# Nanobody substitutions against a mycobacterial maleylpyruvate isomerase domain protein

The target is the mycothiol-dependent maleylpyruvate isomerase metal-binding domain-containing protein from Mycobacteriaceae.

Target sequence: MLDATYRAARGRIGALAAGLGDHQLRTPVPATPGWTVHDVLAHLVGGAADVLAGRLDGAPGDSWTGRHVAERRLRPIEELLDEWQRAAPAVESSLPQQHTGPNLAADAICHEADLHEALGLPRTDREHWQPFLDVMGYFPGRRLRDTATLVITDELGQEWRCGSGTSVTVLRADGYELLRGVFSRRSRRQIAAWDWSPEPLGQLVDGFGAFGPRDDDQPIPAG

Starting nanobody, numbered sequentially along the chain: QVQLQESGGGLVQAGGSLRLSCTTSGRTSSIKAMSWFRQAPGEEREFVGAIIVRVGIIYYADSVKGRFTISRDNAKNTFYLQMNSLKTEDTAVYYCAAQIRTARFDADEFDYWGQGTQVTVSS

Here is the predicted structure of the unmutated complex.
């Protein structure tokens, strides 16, 4: 399953990147400040290479991802895509056994959406990211315990419960937005503006994403 | 239904390592998350770590993070806990558990449980 998810995302991202012109490749990616579209591709390719080589010092932190970019930033996109395609069979065969280090499938799904948002493309298809909504029962409420209950519902009526406290807050939000928010791709203002009942405590908004909210509002694609 | 069976427990000196296995059988495709819990004498069951099966995202309790590693081999239907740098406070009966619905990692939210395997860490 992880191997199929990664393989499909790699194929879609590779096809997208192969069709981009130079100005599109230089487009800044708001979800990854300081990186262009090309840099995101460099990171995806470098992450695969480092996982295969067992070079995981600092993964998945900024020093690790920054090395991917520094090593590949000056290489033509065609060379990066060739490197990724050559690494793919070995990476994909390793994914069912992966138990430490970075989650390459989640990373690819998240960065695919980052690229679509940066390039003004429609949101990625729900079937590609739907399984990752499984984190909704765990991430947003990871520190609640018995202090509060958060009930999250998406537009399809899927429901997740976090925490076990008597103080209940309900969040209704679009599934794509929940996904982007939980992976720290929305600002505090954007998350706070979702349909909360009652108005959320600040800790619910600040704690929603894995690394907290973004400083700046992020582009929201058409559904 | 889902059946779970742990193995790999035993006696080990502090600083040592053990690897626990949990073999799953039955309707394993229905499993949404797998978890390890532990229970020391006179204490409640404590969450150790879990994997969300469909997406491979892993959580660890703070007390074991960096020392314990969770993995799963889908082809063998086996869920592992590699325990390194063991401490005497890691002494407990270790249980594997499975959820077939997306829920919290509280013990009462897990649908299926193994029998448990004893891990004893001596000083």
């Amino acid at each position: 399953m992880l191997d199929a998810t990664y393989r499909a995302a790699r194929g879609r991202i590779g096809a997208l990147a192969a069709g981009l012109g130079d100005h599109q490749l230089r487009t800044p990616v708001p979800a990854t400040p300081g990186w262009t579209v090309h840099d995101v591709l460099a990171h995806l390719v470098g992450g695969a290479a480092d996982v295969l080589a067992g070079r995981l010092d600092g993964a998945p932190g900024d020093s690790w991802t920054g090395r991917h970019v520094a090593e590949r930033r000056l290489r033509p996109i065609e060379e990066l895509l060739d490197e990724w395609q050559r690494a793919a069979p070995a990476v994909e065969s390793s994914l069912p056994q992966q138990h430490t280090g970075p989650n390459l499938a989640a990373d690819a799904i998240c960065h695919e959406a980052d690229l679509h948002e940066a390039l003004g493309l429609p949101r990625t298809d729900r079937e590609h990211w739907q399984p990752f909504l499984d984190v909704m029962g765990y991430f947003p409420g990871r520190r609640l315990r018995d202090t509060a209950t958060l009930v999250i519902t998406d537009e399809l009526g899927q429901e997740w419960r976090c925490g076990s406290g008597t103080s209940v807050t309900v969040l209704r939000a679009d599934g794509y937005e929940l996904l982007r928010g939980v992976f720290s791709r929305r600002s505090r203002r954007q998350i706070a503006a979702w349909d909360w009942s009652p108005e959320p405590l600040g800790q619910l908004v600040d704690g929603f994403g894995a690394f907290g909210p973004r400083d700046d509002d992020q582009p929201i694609p058409a559904g | 239904q889902v059946q779970l069976q742990e193995s790999g427990g035993g006696l080990v000196q502090a600083g040592g390592s053990l690897r626990l296995s949990c073999t799953t059988s039955g309707r394993t495709s229905s499993i949404k998350a797998m978890s390890w819990f532990r229970q020391a004498p006179g204490e409640e069951r404590e969450f150790v770590g879990a994997i969300i099966v469909r997406v491979g995202i892993i959580y660890y309790a703070d007390s074991v993070k960096g020392r314990f590693t969770i993995s799963r081999d889908n082809a063998k239907n086996t869920f592992y806990l590699q325990m390194n740098s063991l401490k005497t406070e890691d002494t407990a009966v270790y249980y594997c558990a499975a959820q077939i619905r997306t829920a919290r990692f509280d013990a009462d939210e897990f649908d299926y449980w193994g029998q448990g395997t004893q891990v004893t860490v001596s000083s």

All structures and binding effects described here are computed rather than measured.

1. For the Val55Tyr/Gly56Ser candidate, predicted affinity falls relative to the starting nanobody, which remains the template. Both original CDR2 residues make backbone hydrogen bonds to target Asn103, and the valine rests against target Pro131 and Phe132. The candidate has no reliable pose, so crowding by the larger side chains is only a possible explanation.

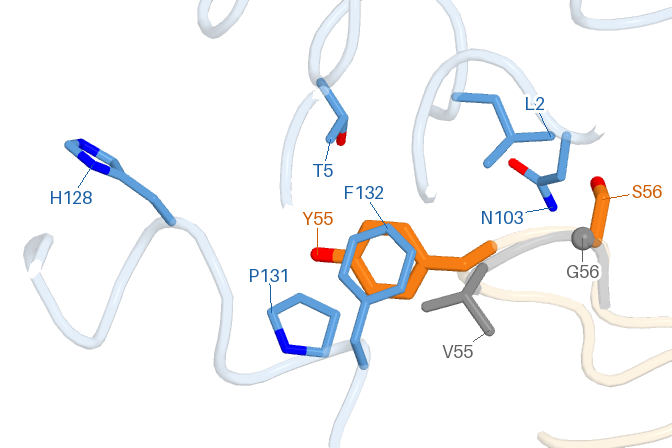
Val55Tyr/Gly56Ser laid onto the starting pose near target Asn103, Pro131 and Phe132, with old side chains gray, new ones orange and target residues blue. These views use one predicted model apiece and draw its polar contacts as dashes; the text follows the consensus of the predictions, so the two can differ.

2. With Ile57Tyr/Thr102Asn, modelled binding rises, and this candidate becomes the template. Tyr57 keeps the isoleucine's contacts with target Phe139 and Phe183 and adds Asn103, Ala106 and Val135, plausibly filling this largely hydrophobic patch better. In CDR3, Asn102 settles against target Trp160, which threonine only grazes. Either substitution could account for the gain.

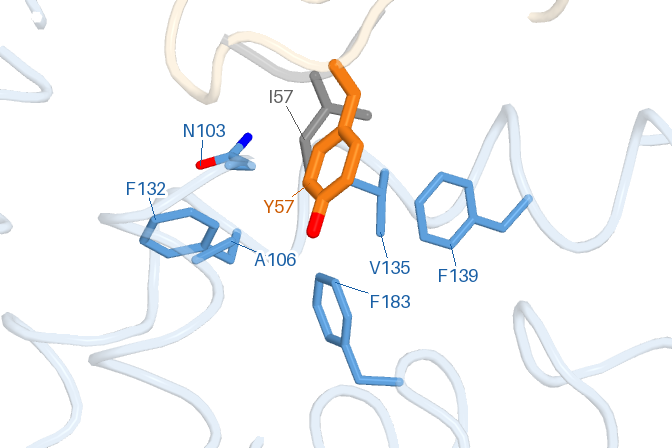
Ile57Tyr among target Asn103, Ala106, Val135, Phe139 and Phe183.

3. In simulations, Arg54Asn/Tyr57Met/Tyr59Lys binds far less favorably than the template and is set aside. It removes Arg54's salt bridge to target Asp134, the Tyr57 ring, and the Tyr59 ring that lies against target Tyr138, Phe139 and Arg142. No dependable pose emerges, and the three effects cannot be separated.

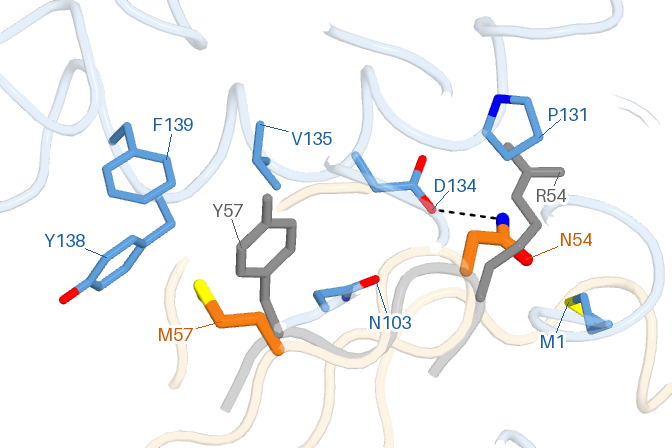
Tyr57Met and Arg54Asn with target Pro131, Asp134, Val135 and Phe139.

4. Under Gly56Ala/Arg104Ser, predicted binding is far better, giving a new template with a shifted pose. Ala56 meets target Leu2, which glycine hardly reaches. Where Arg104 only skims the surface, Ser104 forms a backbone-to-backbone hydrogen bond with target Arg161, contacts Cys162 and bonds to the Gly163 backbone. A small side chain may let CDR3 approach this target strand, though the alanine could also contribute.

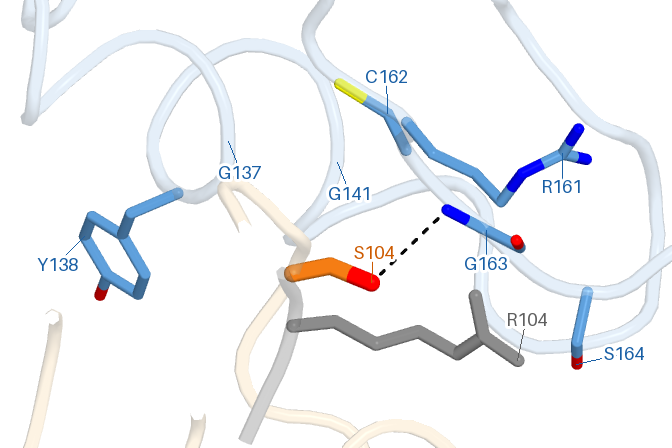
Arg104Ser beside target Gly137, Arg161, Cys162 and Gly163.

5. Arg54Ile/Ala56Gly greatly hinders predicted binding, so the template stands. The substitutions remove the charge that pairs with target Asp134 and the methyl that touches target Leu2, and the candidate cannot be placed with confidence. Earlier templates dock with Gly56, which makes the missing arginine the likelier cause.

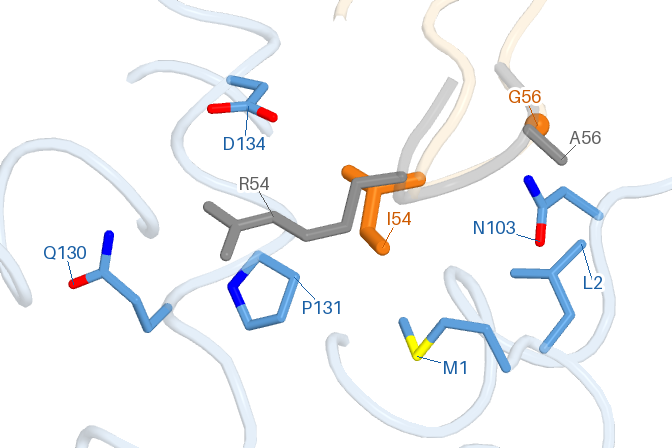
Arg54Ile/Ala56Gly near target Met1, Leu2, Pro131 and Asp134.

6. For Asn102Lys/Asp108Val, computed affinity falls sharply, and the template is kept. Asn102 contacts target Trp160 and pairs with the Arg161 backbone, whereas lysine merely brushes target Tyr138. Binder position 108 has little contact to lose. The pose shifts and Tyr57 leaves target Asn103 and Ala106, perhaps because a long, positive side chain fits poorly near Arg161.

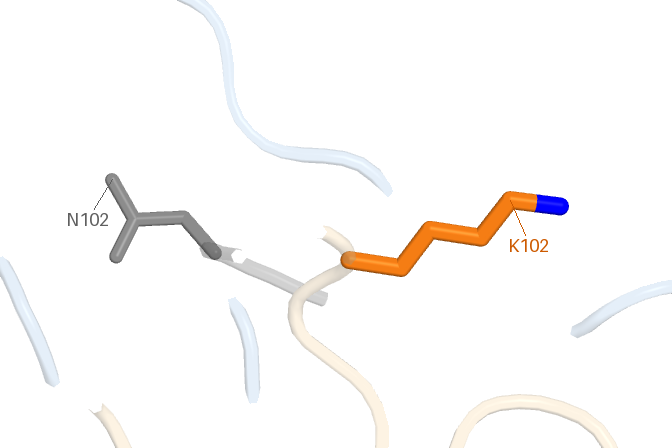
Asn102Lys, with the old binder laid onto the new pose and no target residue close enough to draw.

7. With Tyr57Ile/Ala103Ser/Asp108Glu, modelled binding holds steady, and the template is unchanged. Ile57 keeps target Ala106 and Val135, trading Asn103 and Phe183 for Phe132. Binder Ser103 gains a hydrogen bond to the target Arg161 backbone as Asn102 loses its own, a possible compensation. Glu108, like the aspartate, stays at the fringe.

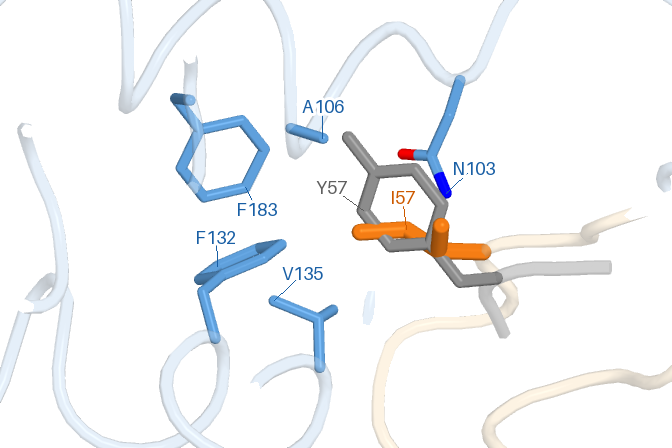
Tyr57Ile among target Asn103, Ala106, Phe132, Val135 and Phe183.

8. In the simulated complex, Arg54Asp/Val55Gly binds much less favorably and is not carried forward. Asp54 loses the salt bridge to target Asp134, which probably repels it, and bonds instead to the backbone of target Met1 and Leu2. Gly55 gives up the valine's contacts with target Asn103, Pro131 and Phe132, and the pose moves.

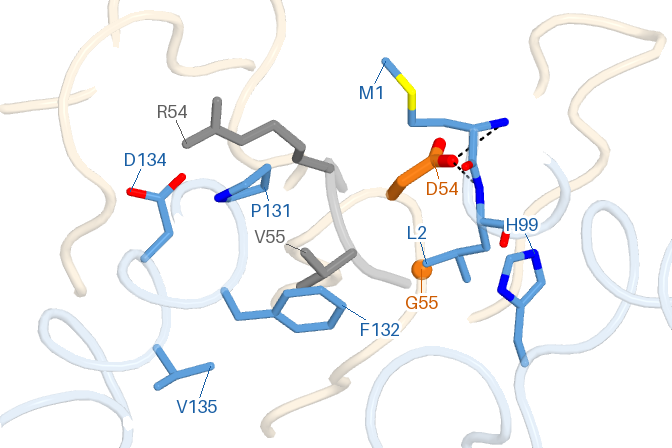
Arg54Asp/Val55Gly with target Met1, Leu2, Pro131, Phe132 and Asp134.

9. Under Ser104Val/Glu109His, predicted binding is far worse, leaving the template in place. Val104 loses the serine's hold on target Arg161, Cys162 and Gly163, and binder Asn102 loses its backbone bond too. Position 109 makes only glancing contact either way. The likelier cause is therefore valine, which is branched and lacks a hydroxyl.

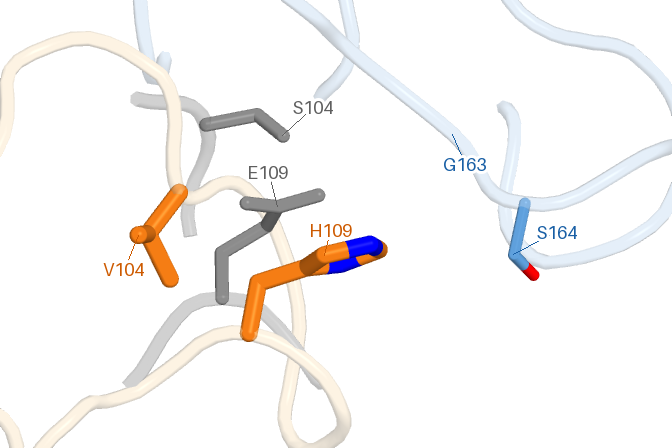
Ser104Val/Glu109His near target Gly163 and Ser164, with the old binder laid onto the new pose.

10. Phe105Pro/Asp106Phe hinders modelled binding and is not retained. Pro105 still touches target Tyr138, but Phe106 exchanges the aspartate's salt bridge with target Arg145 for contact with Gly163. The lost charge pair, or proline's restriction of the loop, may outweigh new contacts elsewhere, including a salt bridge from binder Lys32 to target Asp134.

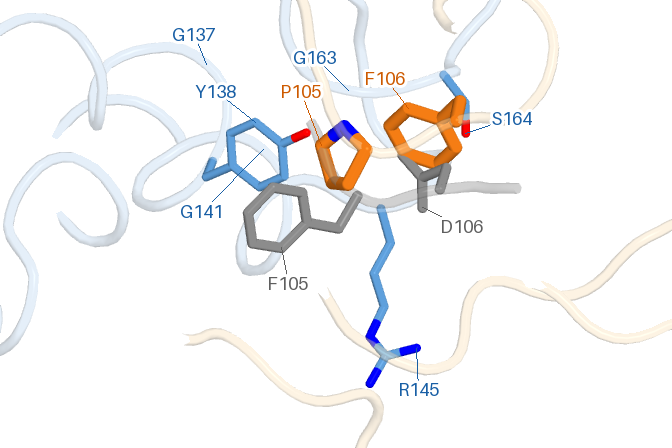
Phe105Pro/Asp106Phe beside target Tyr138, Arg145 and Gly163.

11. For Ile52Phe/Arg54Val, expected affinity falls steeply, and the template stays. Phe52 adds target Tyr138 to the isoleucine's contacts with Asp134 and Val135. Val54 retains target Pro131 but loses Met1 and the Asp134 salt bridge. Binder Lys32 takes up that pairing, apparently without compensating, although the bulk of Phe52 could also be costly.

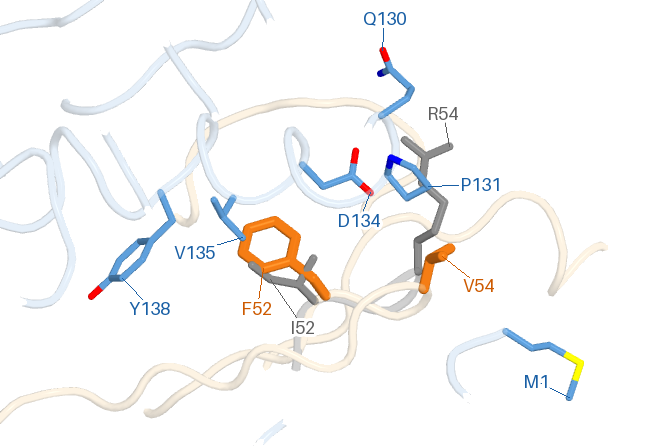
Ile52Phe/Arg54Val with target Pro131, Asp134, Val135 and Tyr138.

12. With Ile58Leu/Asn102Ile/Glu109Lys, modelled binding rises, and all three substitutions enter the template. Leu58 keeps the contact with target His99. Ile102 gives up a backbone bond to target Arg161 but touches Asp134 as well as Trp160. Unlike the loosely placed glutamate, Lys109 lies along target Arg161 and hydrogen-bonds to the Gly163 backbone, a role that plausibly suits its long chain and terminal amine.

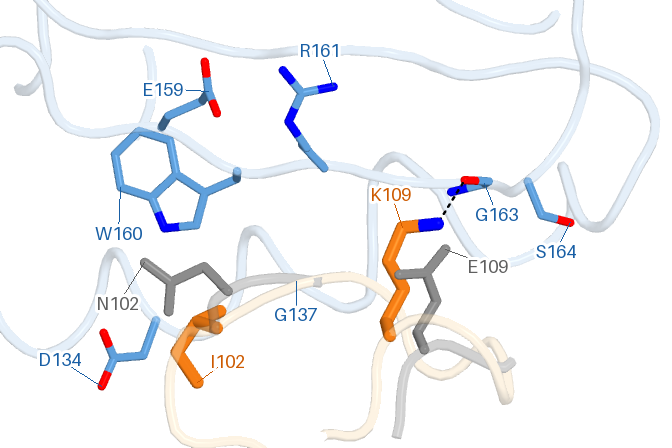
Asn102Ile and Glu109Lys near target Asp134, Trp160, Arg161 and Gly163.

13. In simulations, Asp106Leu/Asp108Asn binds far less favorably than this template and is dropped. Asp106 here hydrogen-bonds to the target Gly163 backbone. Leucine touches target Arg145, Gly163 and Ser164 but loses that bond, and binder Lys109 also disengages. Position 108 is peripheral before and after, which points to a need for polarity at binder position 106.

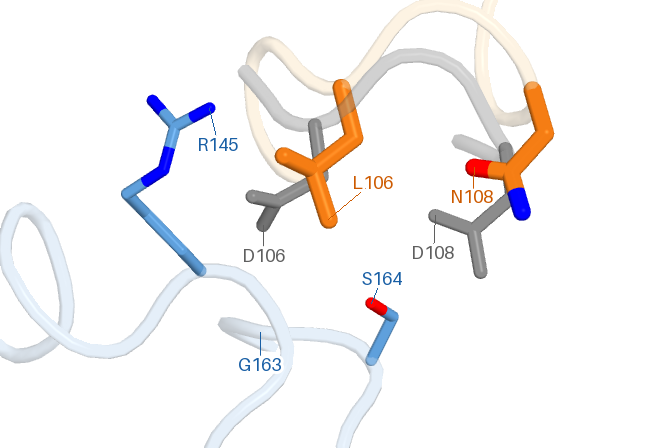
Asp106Leu/Asp108Asn beside target Arg145, Gly163 and Ser164.

14. Under Tyr57Ile/Ile102Asn, predicted binding is essentially unaffected, so the template is kept. Ile57 covers less of the target than tyrosine, touching Ala106 and Phe132. Asn102 keeps target Trp160 and trades the Asp134 contact for hydrogen bonds to the Glu159 and Arg161 backbones. Either both positions tolerate the exchange or the effects cancel.

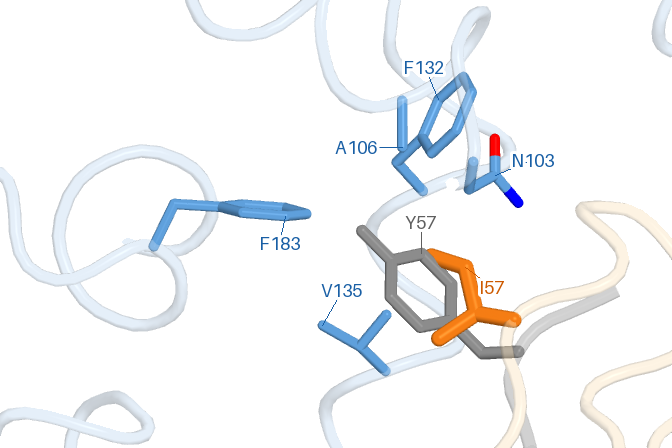
Tyr57Ile with target Asn103, Ala106, Phe132, Val135 and Phe183.

15. Ala103Ser/Lys109Glu strongly hinders computed binding and is not adopted. Glu109 loses the lysine's contacts with target Arg161 and Gly163, and binder Ser104 loses its bonds to target Gly137, Arg161 and Gly163. Binder position 103 has little contact either way, and serine is tolerated there in candidate 7. The charge reversal is thus the likelier cause, though earlier templates accommodate Glu109 in a different loop context.

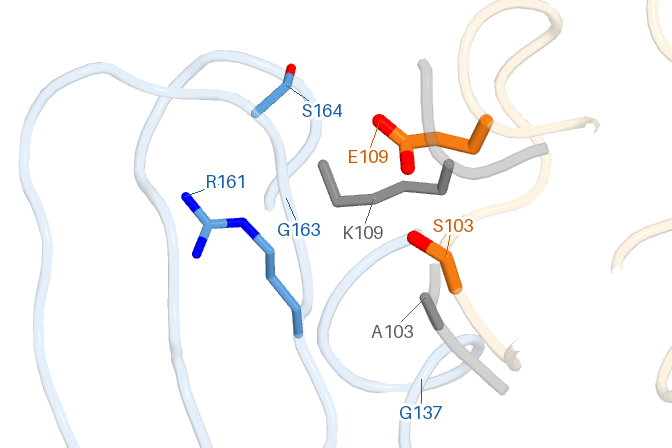
Ala103Ser/Lys109Glu near target Gly137, Arg161, Gly163 and Ser164.

Candidate 12 ranks best overall, with a confidently modelled interface and far better predicted binding than the start. It carries Gly56Ala/Ile57Tyr/Ile58Leu/Thr102Ile/Arg104Ser/Glu109Lys.

Final sequence: QVQLQESGGGLVQAGGSLRLSCTTSGRTSSIKAMSWFRQAPGEEREFVGAIIVRVAYLYYADSVKGRFTISRDNAKNTFYLQMNSLKTEDTAVYYCAAQIRIASFDADKFDYWGQGTQVTVSS

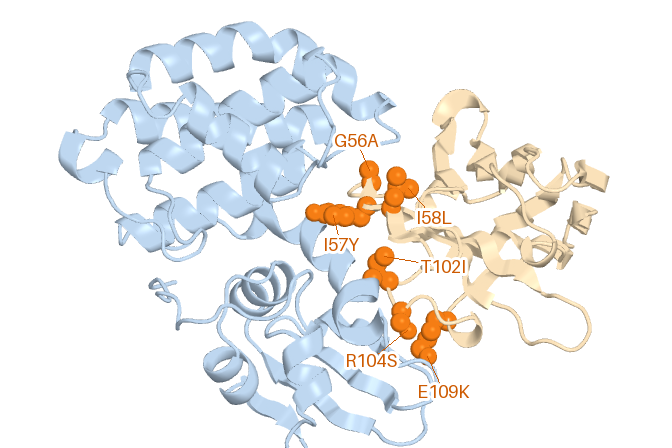
The whole final complex, with the target pale blue, the binder pale orange and side chains that differ from the start as orange spheres.

Against the target's helices, the predictions favor a largely hydrophobic CDR2 with Arg54 paired to target Asp134. Every candidate replacing that arginine fares far worse, although none changes it alone. Binder Val55 covers target Pro131 and Phe132, Ala56 reaches Leu2, and Tyr59 joins CDR3's Phe105 against target Tyr138. Binder position 57 appears to accept tyrosine or isoleucine.

Along target Trp160 to Gly163, the predictions favor a CDR3 that hydrogen-bonds to the backbone, with small, polar Ser104, acidic Asp106 and long, basic Lys109. Binder position 102 accepts isoleucine or asparagine against target Trp160. As far as combined substitutions can show, the binder should avoid tyrosine or glycine at 55, lysine at 102, bulky or branched residues at 104, hydrophobic residues at 106, and glutamate at 109 in the final loop.